# Minibinder design against TY-Chap central domain-containing protein

The target is TY-Chap central domain-containing protein, or possibly one domain of it.

Target sequence: MTDPTALPNFGQPAPTPGTGAGDTSGAASLTDKIVGILGGFGFNPQIDSDGDIMYSVEDQNLFVRVMEGEIALIRLFGQWQITDDITSDLTKRLNAANDVTLSLNIVKVGIARDMVVVSGEHLVTPDLDLEMVLPSTTQMILQATQLWHQSASSDGPHAAEGGVPAFAQPGEGGAPAGGQA

Starting binder sequence: MIFKINLTKKFFKAILKFIRILVNSPGNGMSKVEARLQLKFLEENSDKIDDDDKDEVKRLIEKLKEIISQ

Folding the sequences together gives this model.
């Protein structure tokens, strides 16, 4: 079971086209703008049954959730089932997530039960360059996922070291803040 | 879950803007880890560099290598 109340759209089935039956009309113009931008990059965006924008990059399904308010918040995110090539040790999974999160701008990696979730958010101010932040945050999400997978693999640094991370701490000069890749 | 991002020239140009902003931000806006990722991205997509961008890409690569070597 995904976490249906605390996190966005974990474990959602394939999107159901044309669900605009919700209360997204106030967000529709920003949502439509983001759909247009993602389409322009070739990411084949669609609105899913929860009202999120689902899109595809290199066969990975990613999502944008638009949260209206005085200033809109958008969340780009992806989630993946953790596979057998990843350590079963929760502490090692969490340490890898912490190290990647500390090493990268924009995005964070979390472990939600048997899923890894990578996400980044932006406040949509009038000056926000959506043409830049949508593809760059997409890139960062995929890069973070790759780093996490490498770090948490059964042969990765955390799996091999038994709880002592190989990642450098702040102040080690030239090393990543949360560790080494 | 390992994937390569094989992307359009439009996507590449957007990422160049992102890298430029981070590399030129005061106060060490990019870690060695992130710099290695962006260096790899630029090298793997060298076929997407328009002539107008070649000097900028060279400068960004030099700055990324400096970050990595610190």
């Amino acid at each position: 079971m995904t976490d249906p109340t605390a996190l966005p759209n974990f474990g959602q089935p394939a999107p159901t086209p044309g669900t605009g039956a919700g209360d997204t009309s106030g967000a529709a113009s920003l949502t439509d703008k983001i759909v247009g931008i993602l389409g322009g990059f070739g990411f084949n965006p669609q609105i899913d049954s929860d009202g999120d924008i689902m899109y595809s990059v290199e066969d990975q399904n990613l999502f944008v959730r638009v949260m209206e308010g005085e200033i809109a918040l958008i969340r780009l995110f992806g989630q993946w089932q953790i596979t057998d090539d990843i350590t079963s040790d929760l502490t090692k999974r969490l340490n890898a997530a912490n190290d990647v999160t500390l090493s990268l701008n924009i995005v964070k990696v979390g472990i939600a039960r048997d899923m890894v979730v990578v996400s980044g958010e932006h406040l949509v101010t009038p000056d926000l360059d959506l043409e830049m932040v949508l593809p760059s945050t997409t890139q960062m999400i995929l890069q973070a996922t790759q780093l996490w997978h490498q770090s948490a693999s059964s042969d990765g640094p955390h799996a091999a070291e038994g709880g002592v991370p190989a990642f450098a701490q702040p102040g080690e000069g030239g090393a990543p803040a949360g560790g080494q890749a | 879950m390992i994937f390569k991002i094989n992307l359009t020239k439009k996507f590449f140009k957007a990422i160049l803007k992102f890298i430029r902003i981070l590399v030129n931000s005061p106060g060490n806006g990019m870690s060695k880890v992130e710099a290695r990722l962006q260096l790899k991205f630029l090298e793997e997509n060298s076929d997407k560099i328009d002539d107008d961008d070649k000097d900028e890409v060279k400068r960004l690569i030099e700055k990324l290598k400096e970050i990595i070597s610190q």

All structures here are computed, and every statement about binding is a prediction from a modelled interface, not a measurement.

## Helix 2 and the chain ends

The first variant makes the edits E34M and Q70H. Binder E34, in helix 2, lies against target L104, N105 and M140 and hydrogen-bonds to both the backbone and side chain of N105. Q70, at the C-terminus, has no steady partner. The pair is predicted to weaken binding, so the starting design remains the running best. M34 still touches L104 and M140, and binder F41 picks up target Q139, but the bonds to N105 are gone. Methionine cannot stand in for a carboxylate there, which probably explains the decline.

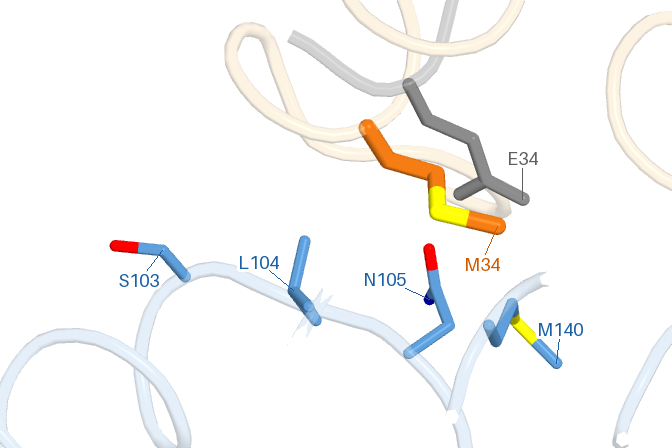
E34M near target S103, L104, N105 and M140, with the old side chain gray, the new one orange and target residues blue. Here and below, any dashes link polar atoms that lie close in one sampled model; a bond that most other predictions lack is treated as absent in the text.

I2V and Q70L alter both ends of the binder, where I2 only grazes target Q146 and H149 and Q70 is unengaged. Predicted binding is essentially unchanged, and neither edit is kept. V2 brushes Q146, while L70 finds no partner. Binder Q38 loses its hydrogen bond to target Q143, which suggests that this bond is dispensable.

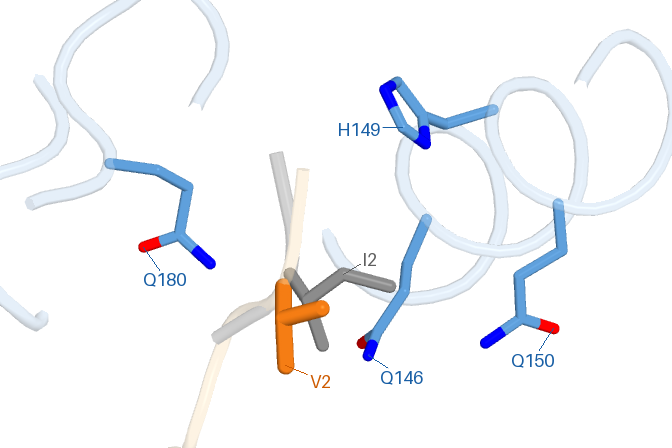
I2V with target Q146, H149, Q150 and Q180.

## Helix 1 and the N-terminal loop

K10V and K17R replace lysines in binder helix 1. K10 rests on target F41, and K17 lies along target M132 while forming a salt bridge with D129. Together the edits are expected to reduce affinity. V10 and R17 keep the contacts with F41 and M132 respectively, but the salt bridge disappears. Arginine retains the charge with a different reach and shape, so poorer pairing with D129 is a plausible cause, though the shorter V10 may contribute.

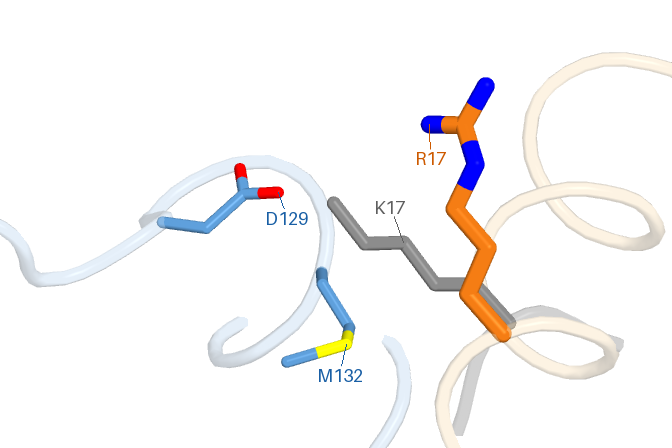
K17R with target D129 and M132.

Next come I5M, at a binder loop residue touching target L142, and I15R, at a helix 1 residue seated against target S136 and Q139. This variant is less likely to bind, by the model. M5 adds contact with V57, R15 hydrogen-bonds to S136 and Q139, and binder F41 reaches Q139. However, binder Q38 loses its bond to Q139 and E34 comes away from M140. The long arginine may compete for Q139 and disturb helix 2, offsetting its new bonds.

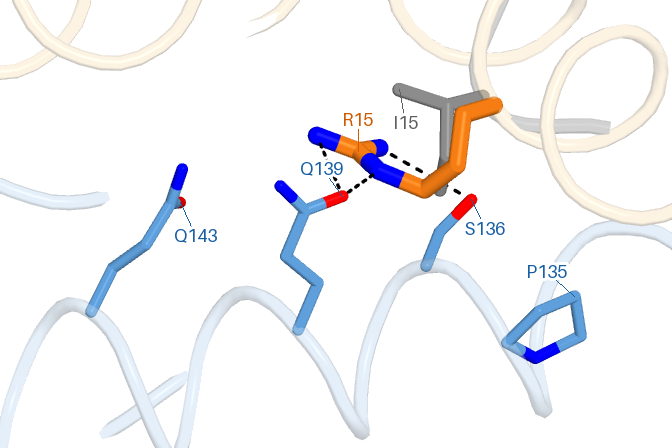
I15R with target P135, S136, Q139 and Q143.

A14I enlarges a helix 1 residue tucked against target F41 and P135. It comes with Q38K, in helix 2, where the glutamine hydrogen-bonds to target Q139 and Q143. The combination is expected to hurt. I14 additionally reaches M132, K38 keeps only the bond to Q143, and the backbone of binder L37 also bonds to Q143. Meanwhile binder F11 leaves target F41, and the K17 salt bridge breaks. The bulkier residue at 14 may shift helix 1, although the lost bond to Q139 could matter too.

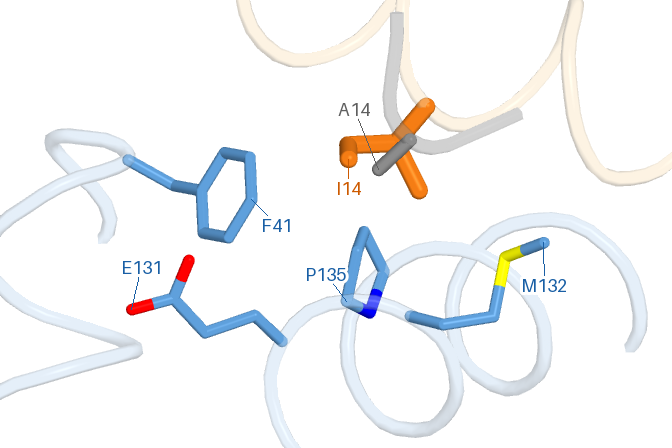
A14I with target F41, E131, M132 and P135.

M1Q changes the binder's first residue, which lies against target W80, T145 and H149, and is paired with Q70L at the free C-terminus. The model predicts about the same affinity, and the edits are dropped. Neither new residue holds a steady contact. The methionine's contacts therefore seem to be worth little, perhaps because a chain end is mobile.

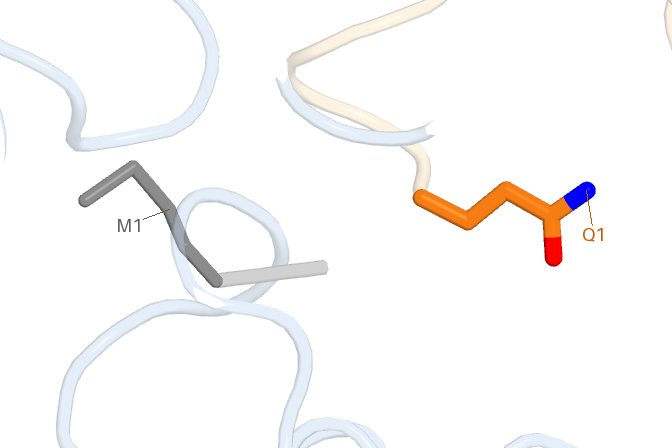
M1Q, with the old binder laid onto the new pose and no target residue close enough to be drawn.

F18Y adds a hydroxyl to the helix 1 ring that sits among target I106, M132, S136 and M140. Alongside it, V33P changes a helix 2 residue touching target S103. The variant is predicted to bind more weakly. Both new residues keep the old partners, while binder M1 leaves W80 and H149 and Q38 loses its bond to Q143. Similar losses were tolerated earlier, so the contacts explain little. Proline may strain the helix, or the hydroxyl may suit its largely nonpolar surroundings poorly.

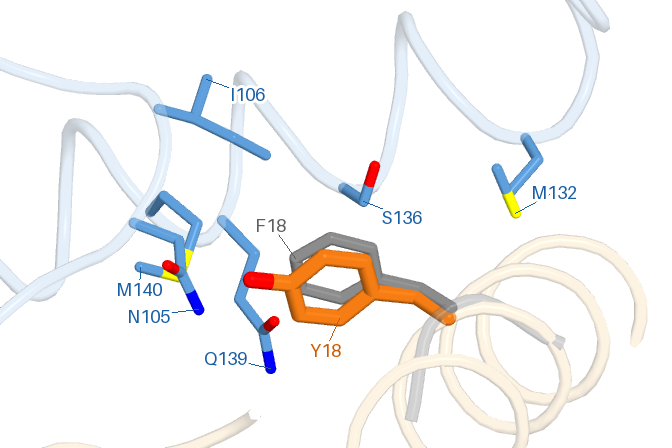
F18Y with target N105, I106, M132, S136, Q139 and M140.

M1G removes the binder side chain lying on target W80, T145 and H149, and K10R changes the lysine resting on target F41. Affinity is expected to stay roughly level, so the running best stands. G1 merely grazes Q146. R10 touches G40 and F41, hydrogen-bonds to the G40 backbone and forms a salt bridge with E131. These polar contacts may be too exposed to water to add much, or they may offset a small cost at position 1.

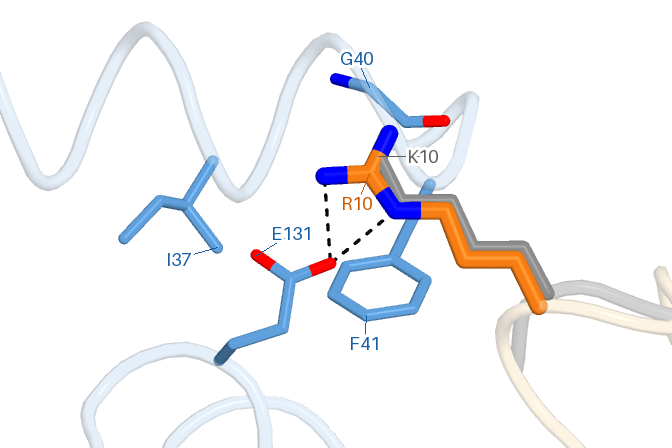
K10R with target I37, G40, F41 and E131.

## The N105 loop and the faces of both helices

E34R reverses the charge of the binder residue bonded to target N105, while F41L changes a binder helix 2 residue that only skims target Q139. The pair is predicted to weaken binding greatly. The model cannot place this binder with confidence, so there are no reliable new contacts to read. Arginine is the likelier culprit, since its long, positive side chain cannot accept hydrogen bonds as glutamate does, but F41L could also affect the binder's fold.

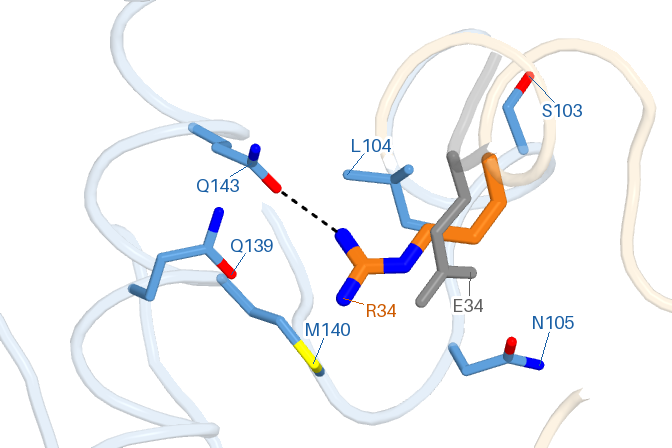
E34R with target S103, L104, N105, Q139, M140 and Q143.

K10W and V33L put larger nonpolar side chains where the binder touches target F41 and S103, respectively. The model makes binding less likely. W10 stays on F41, and L33 extends to L147. Elsewhere binder A14 loses target F41, M1 loses W80, and Q38 loses its bond to Q143. Tryptophan may crowd the region around target F41, though the effects of the edits cannot be separated.

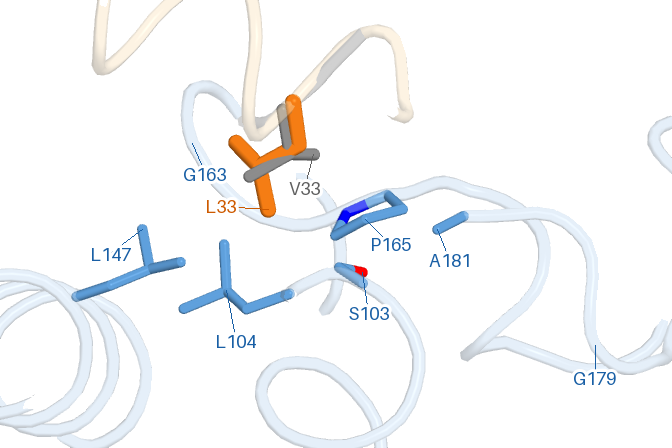
V33L with target S103, L104, L147, G163, P165, G179 and A181.

F11S shrinks the helix 1 ring that contacts target F41, F43 and P135, and E34L removes the carboxylate bonded to target N105. A large drop in affinity is expected. S11 touches only F41, and L34 meets L104 and N105 without hydrogen bonds. Binder A14 also leaves P135, and the G29 backbone loses its bond to N105, although binder F41 gains Q139. Each helix probably loses an anchor, one hydrophobic and the other polar.

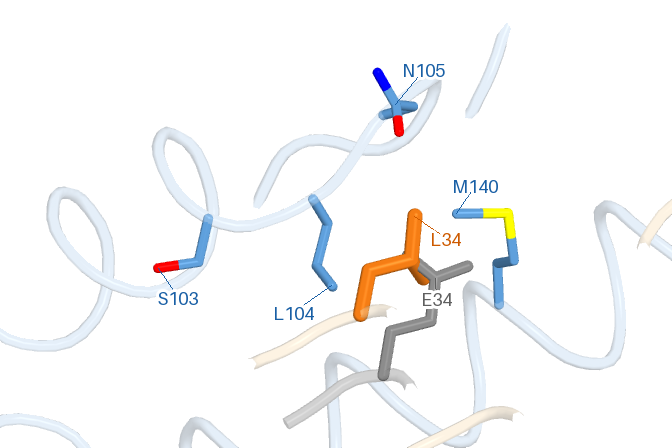
E34L with target S103, L104, N105 and M140.

F18Q and E34Q place glutamine at the binder sites facing the target's I106, M132, S136 and M140 patch and its N105 loop. They are expected to hurt binding. Q18 no longer reaches I106, and Q34 touches N105 without bonding to it. Binder M1 again leaves W80 and H149, and Q38 loses its bond to Q143. A polar amide is probably a poor substitute for the ring, and even this close mimic of glutamate does not reproduce its bonds.

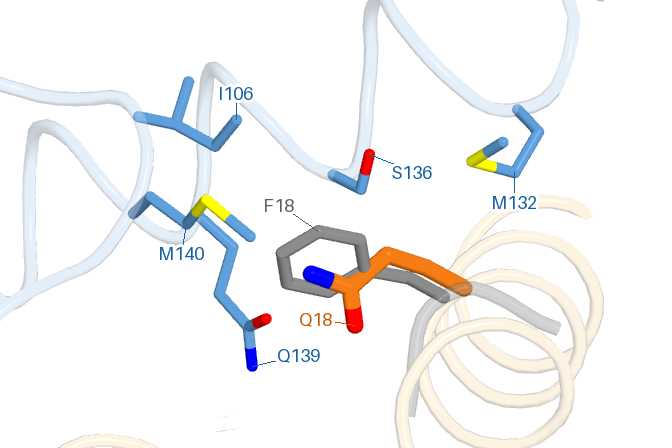
F18Q with target I106, M132, S136, Q139 and M140.

## Contacts along target Q139 to Q146

F3I and I5L both lie in the binder's N-terminal loop, where F3 contacts target Q60, L142 and T145, and I5 contacts L142. The edits are predicted to strengthen binding, and this variant becomes the running best. I3 keeps Q60 and L142, gives up T145 and gains a backbone hydrogen bond to Q146. L5 shifts to Q139, and binder Q38 loses its bond to Q143. The reshaped side chains may let the loop settle closer to the target helix, though neither edit can be credited alone.

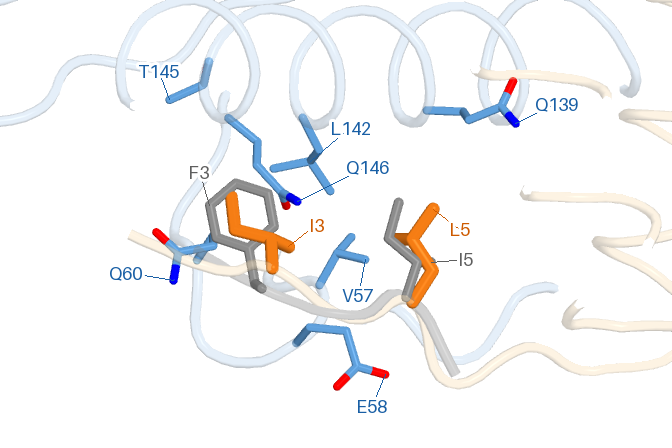
F3I and I5L with target V57, E58, Q60, Q139, L142, T145 and Q146.

On this new background, K4Q changes a binder loop residue that grazes target E58, and Q38L replaces the glutamine bonded to target Q139. The variant is much less likely to bind, by the model. Q4 still grazes E58, while L38 only brushes M140 and Q143. Binder L5 gains E58 and binder F41 gains Q139, but I3 loses both L142 and its bond to Q146. Leucine cannot hydrogen-bond to Q139, and losing that link may unsettle the loop, as may removing a positive charge near E58.

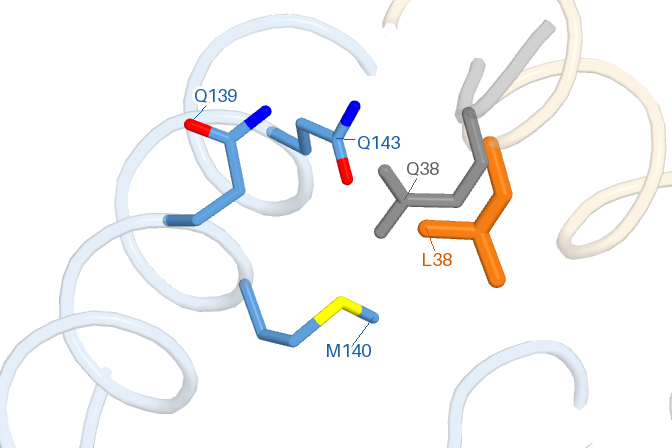
Q38L with target Q139, M140 and Q143.

## Side-chain shape on the helices and the adjoining loop

F11L and E34D are conservative edits to the binder's ring on target F41, F43 and P135 and its carboxylate on target N105. They are expected to reduce affinity sharply. L11 keeps the same partners, but D34 touches only L104, with no bonds to N105. Binder I15 leaves S136, while Q38 regains its bond to Q143 and binder F41 meets Q139. Aspartate appears too short, so charge alone seems insufficient at 34. Leucine may also fill the ring's space less well.

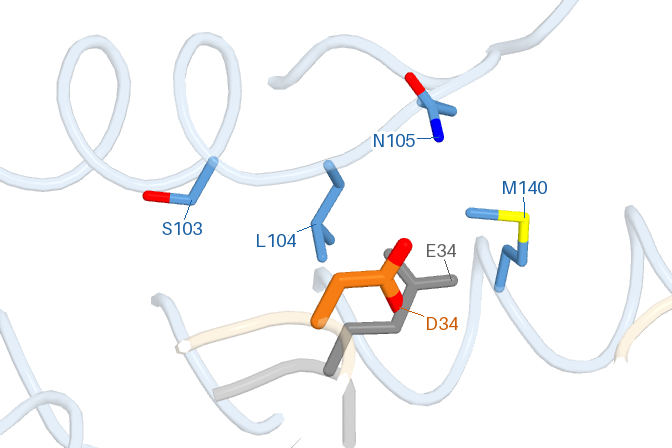
E34D with target S103, L104, N105 and M140.

F18Y returns, at the binder site facing target I106, M132, S136 and M140, now with L37I, in helix 2 against target Q143. Predicted binding hardly moves, and the variant is not kept. Y18 loses M140, while I37 stays on Q143. Binder I3 gains E58, and M1 loses a backbone bond to H149. Both edits may be nearly neutral, or their effects may cancel.

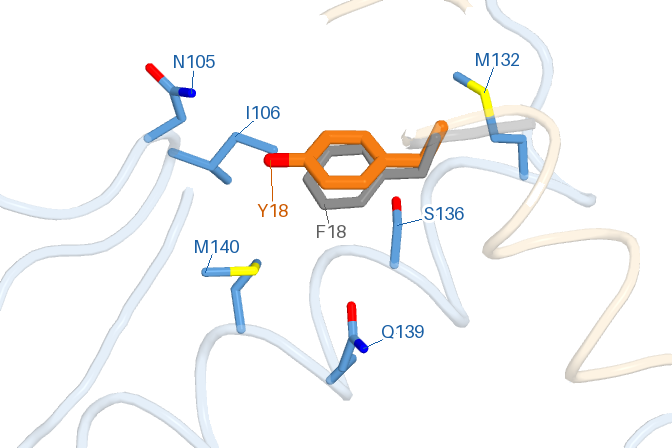
F18Y, from the variant with L37I, beside target N105, I106, M132, S136, Q139 and M140.

Another variant pairs F18Y, on that same patch, with N6K, at a binder loop residue that skims target E58. This pairing is predicted to weaken binding. K6 makes a backbone hydrogen bond to E58 but no salt bridge, and Y18 again misses M140. Tyrosine may carry a cost that only some partner edits offset, or lysine may suit the loop poorly; the contacts do not decide between these.

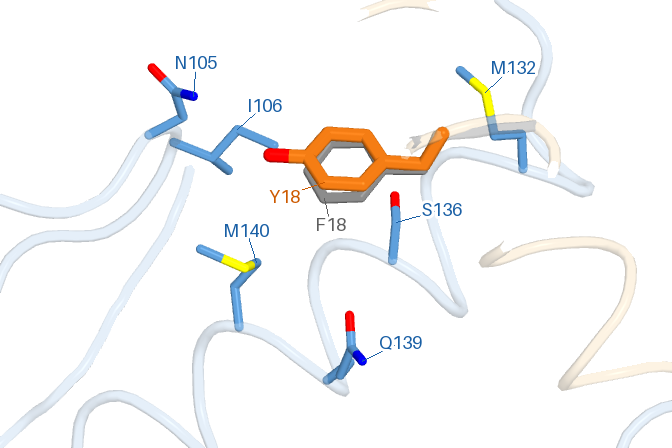
F18Y, from the variant with N6K, beside target N105, I106, M132, S136, Q139 and M140.

T8N changes a binder loop residue with no steady target contact, and L37I again alters the residue against target Q143. The pair is expected to enhance affinity and becomes the running best. N8 hydrogen-bonds to the backbone of target F41, I37 stays on Q143, and binder I3 loses Q60. The new bond plausibly secures the approach to helix 1, but I37 may share the credit, since neither edit is tested alone.

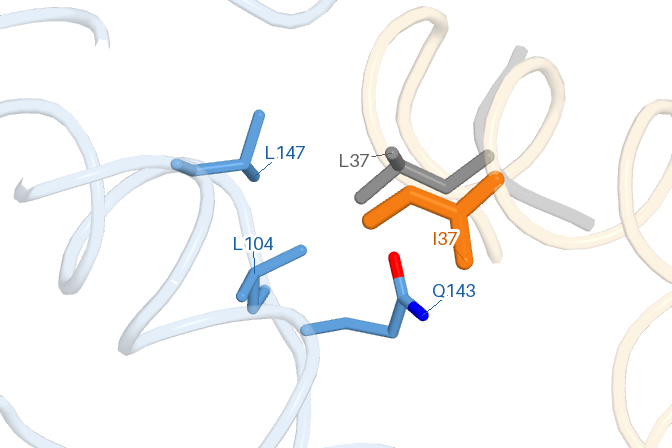
L37I with target L104, Q143 and L147.

## What the target favors

The best design overall carries F3I, I5L, T8N and L37I. It is predicted to bind far more strongly than the start, with a confidently modelled interface.

Final binder sequence: MIIKLNLNKKFFKAILKFIRILVNSPGNGMSKVEARIQLKFLEENSDKIDDDDKDEVKRLIEKLKEIISQ

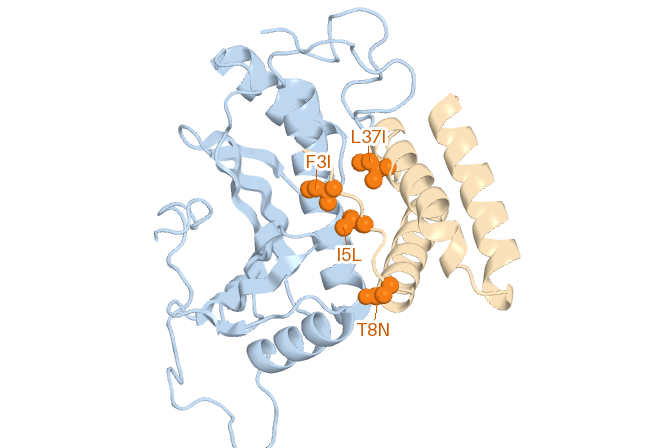
The whole final complex, with the target pale blue, the binder pale orange and side chains that differ from the start as orange spheres.

Because the edits come in pairs, preferences at single positions are inferences. The most consistent is for glutamate at binder position 34, bonded to target N105. Every variant with a replacement there, whether nonpolar, positive, neutral or shorter, is predicted to bind more weakly. Nearby, binder G29 and S31 add hydrogen bonds to N105 and S103.

On binder helix 1, the predictions favor phenylalanine at 11 against target F41, F43 and P135, and at 18 against I106, M132, S136 and M140. They also favor a small A14, a nonpolar I15, and K17 paired with target D129. On helix 2, they favor glutamine at 38 bonded to target Q139, with isoleucine fitting at 37 against Q143.

In the binder's N-terminal loop, the predictions favor I3 with L5 along the target helix, and N8 within reach of the target F41 backbone. Positions 1, 2 and 70 appear tolerant. The models argue against extra bulk at 14, arginine at 15, smaller or polar replacements for the rings at 11 and 18, and any edit that gives up the bonds to target N105 or Q139.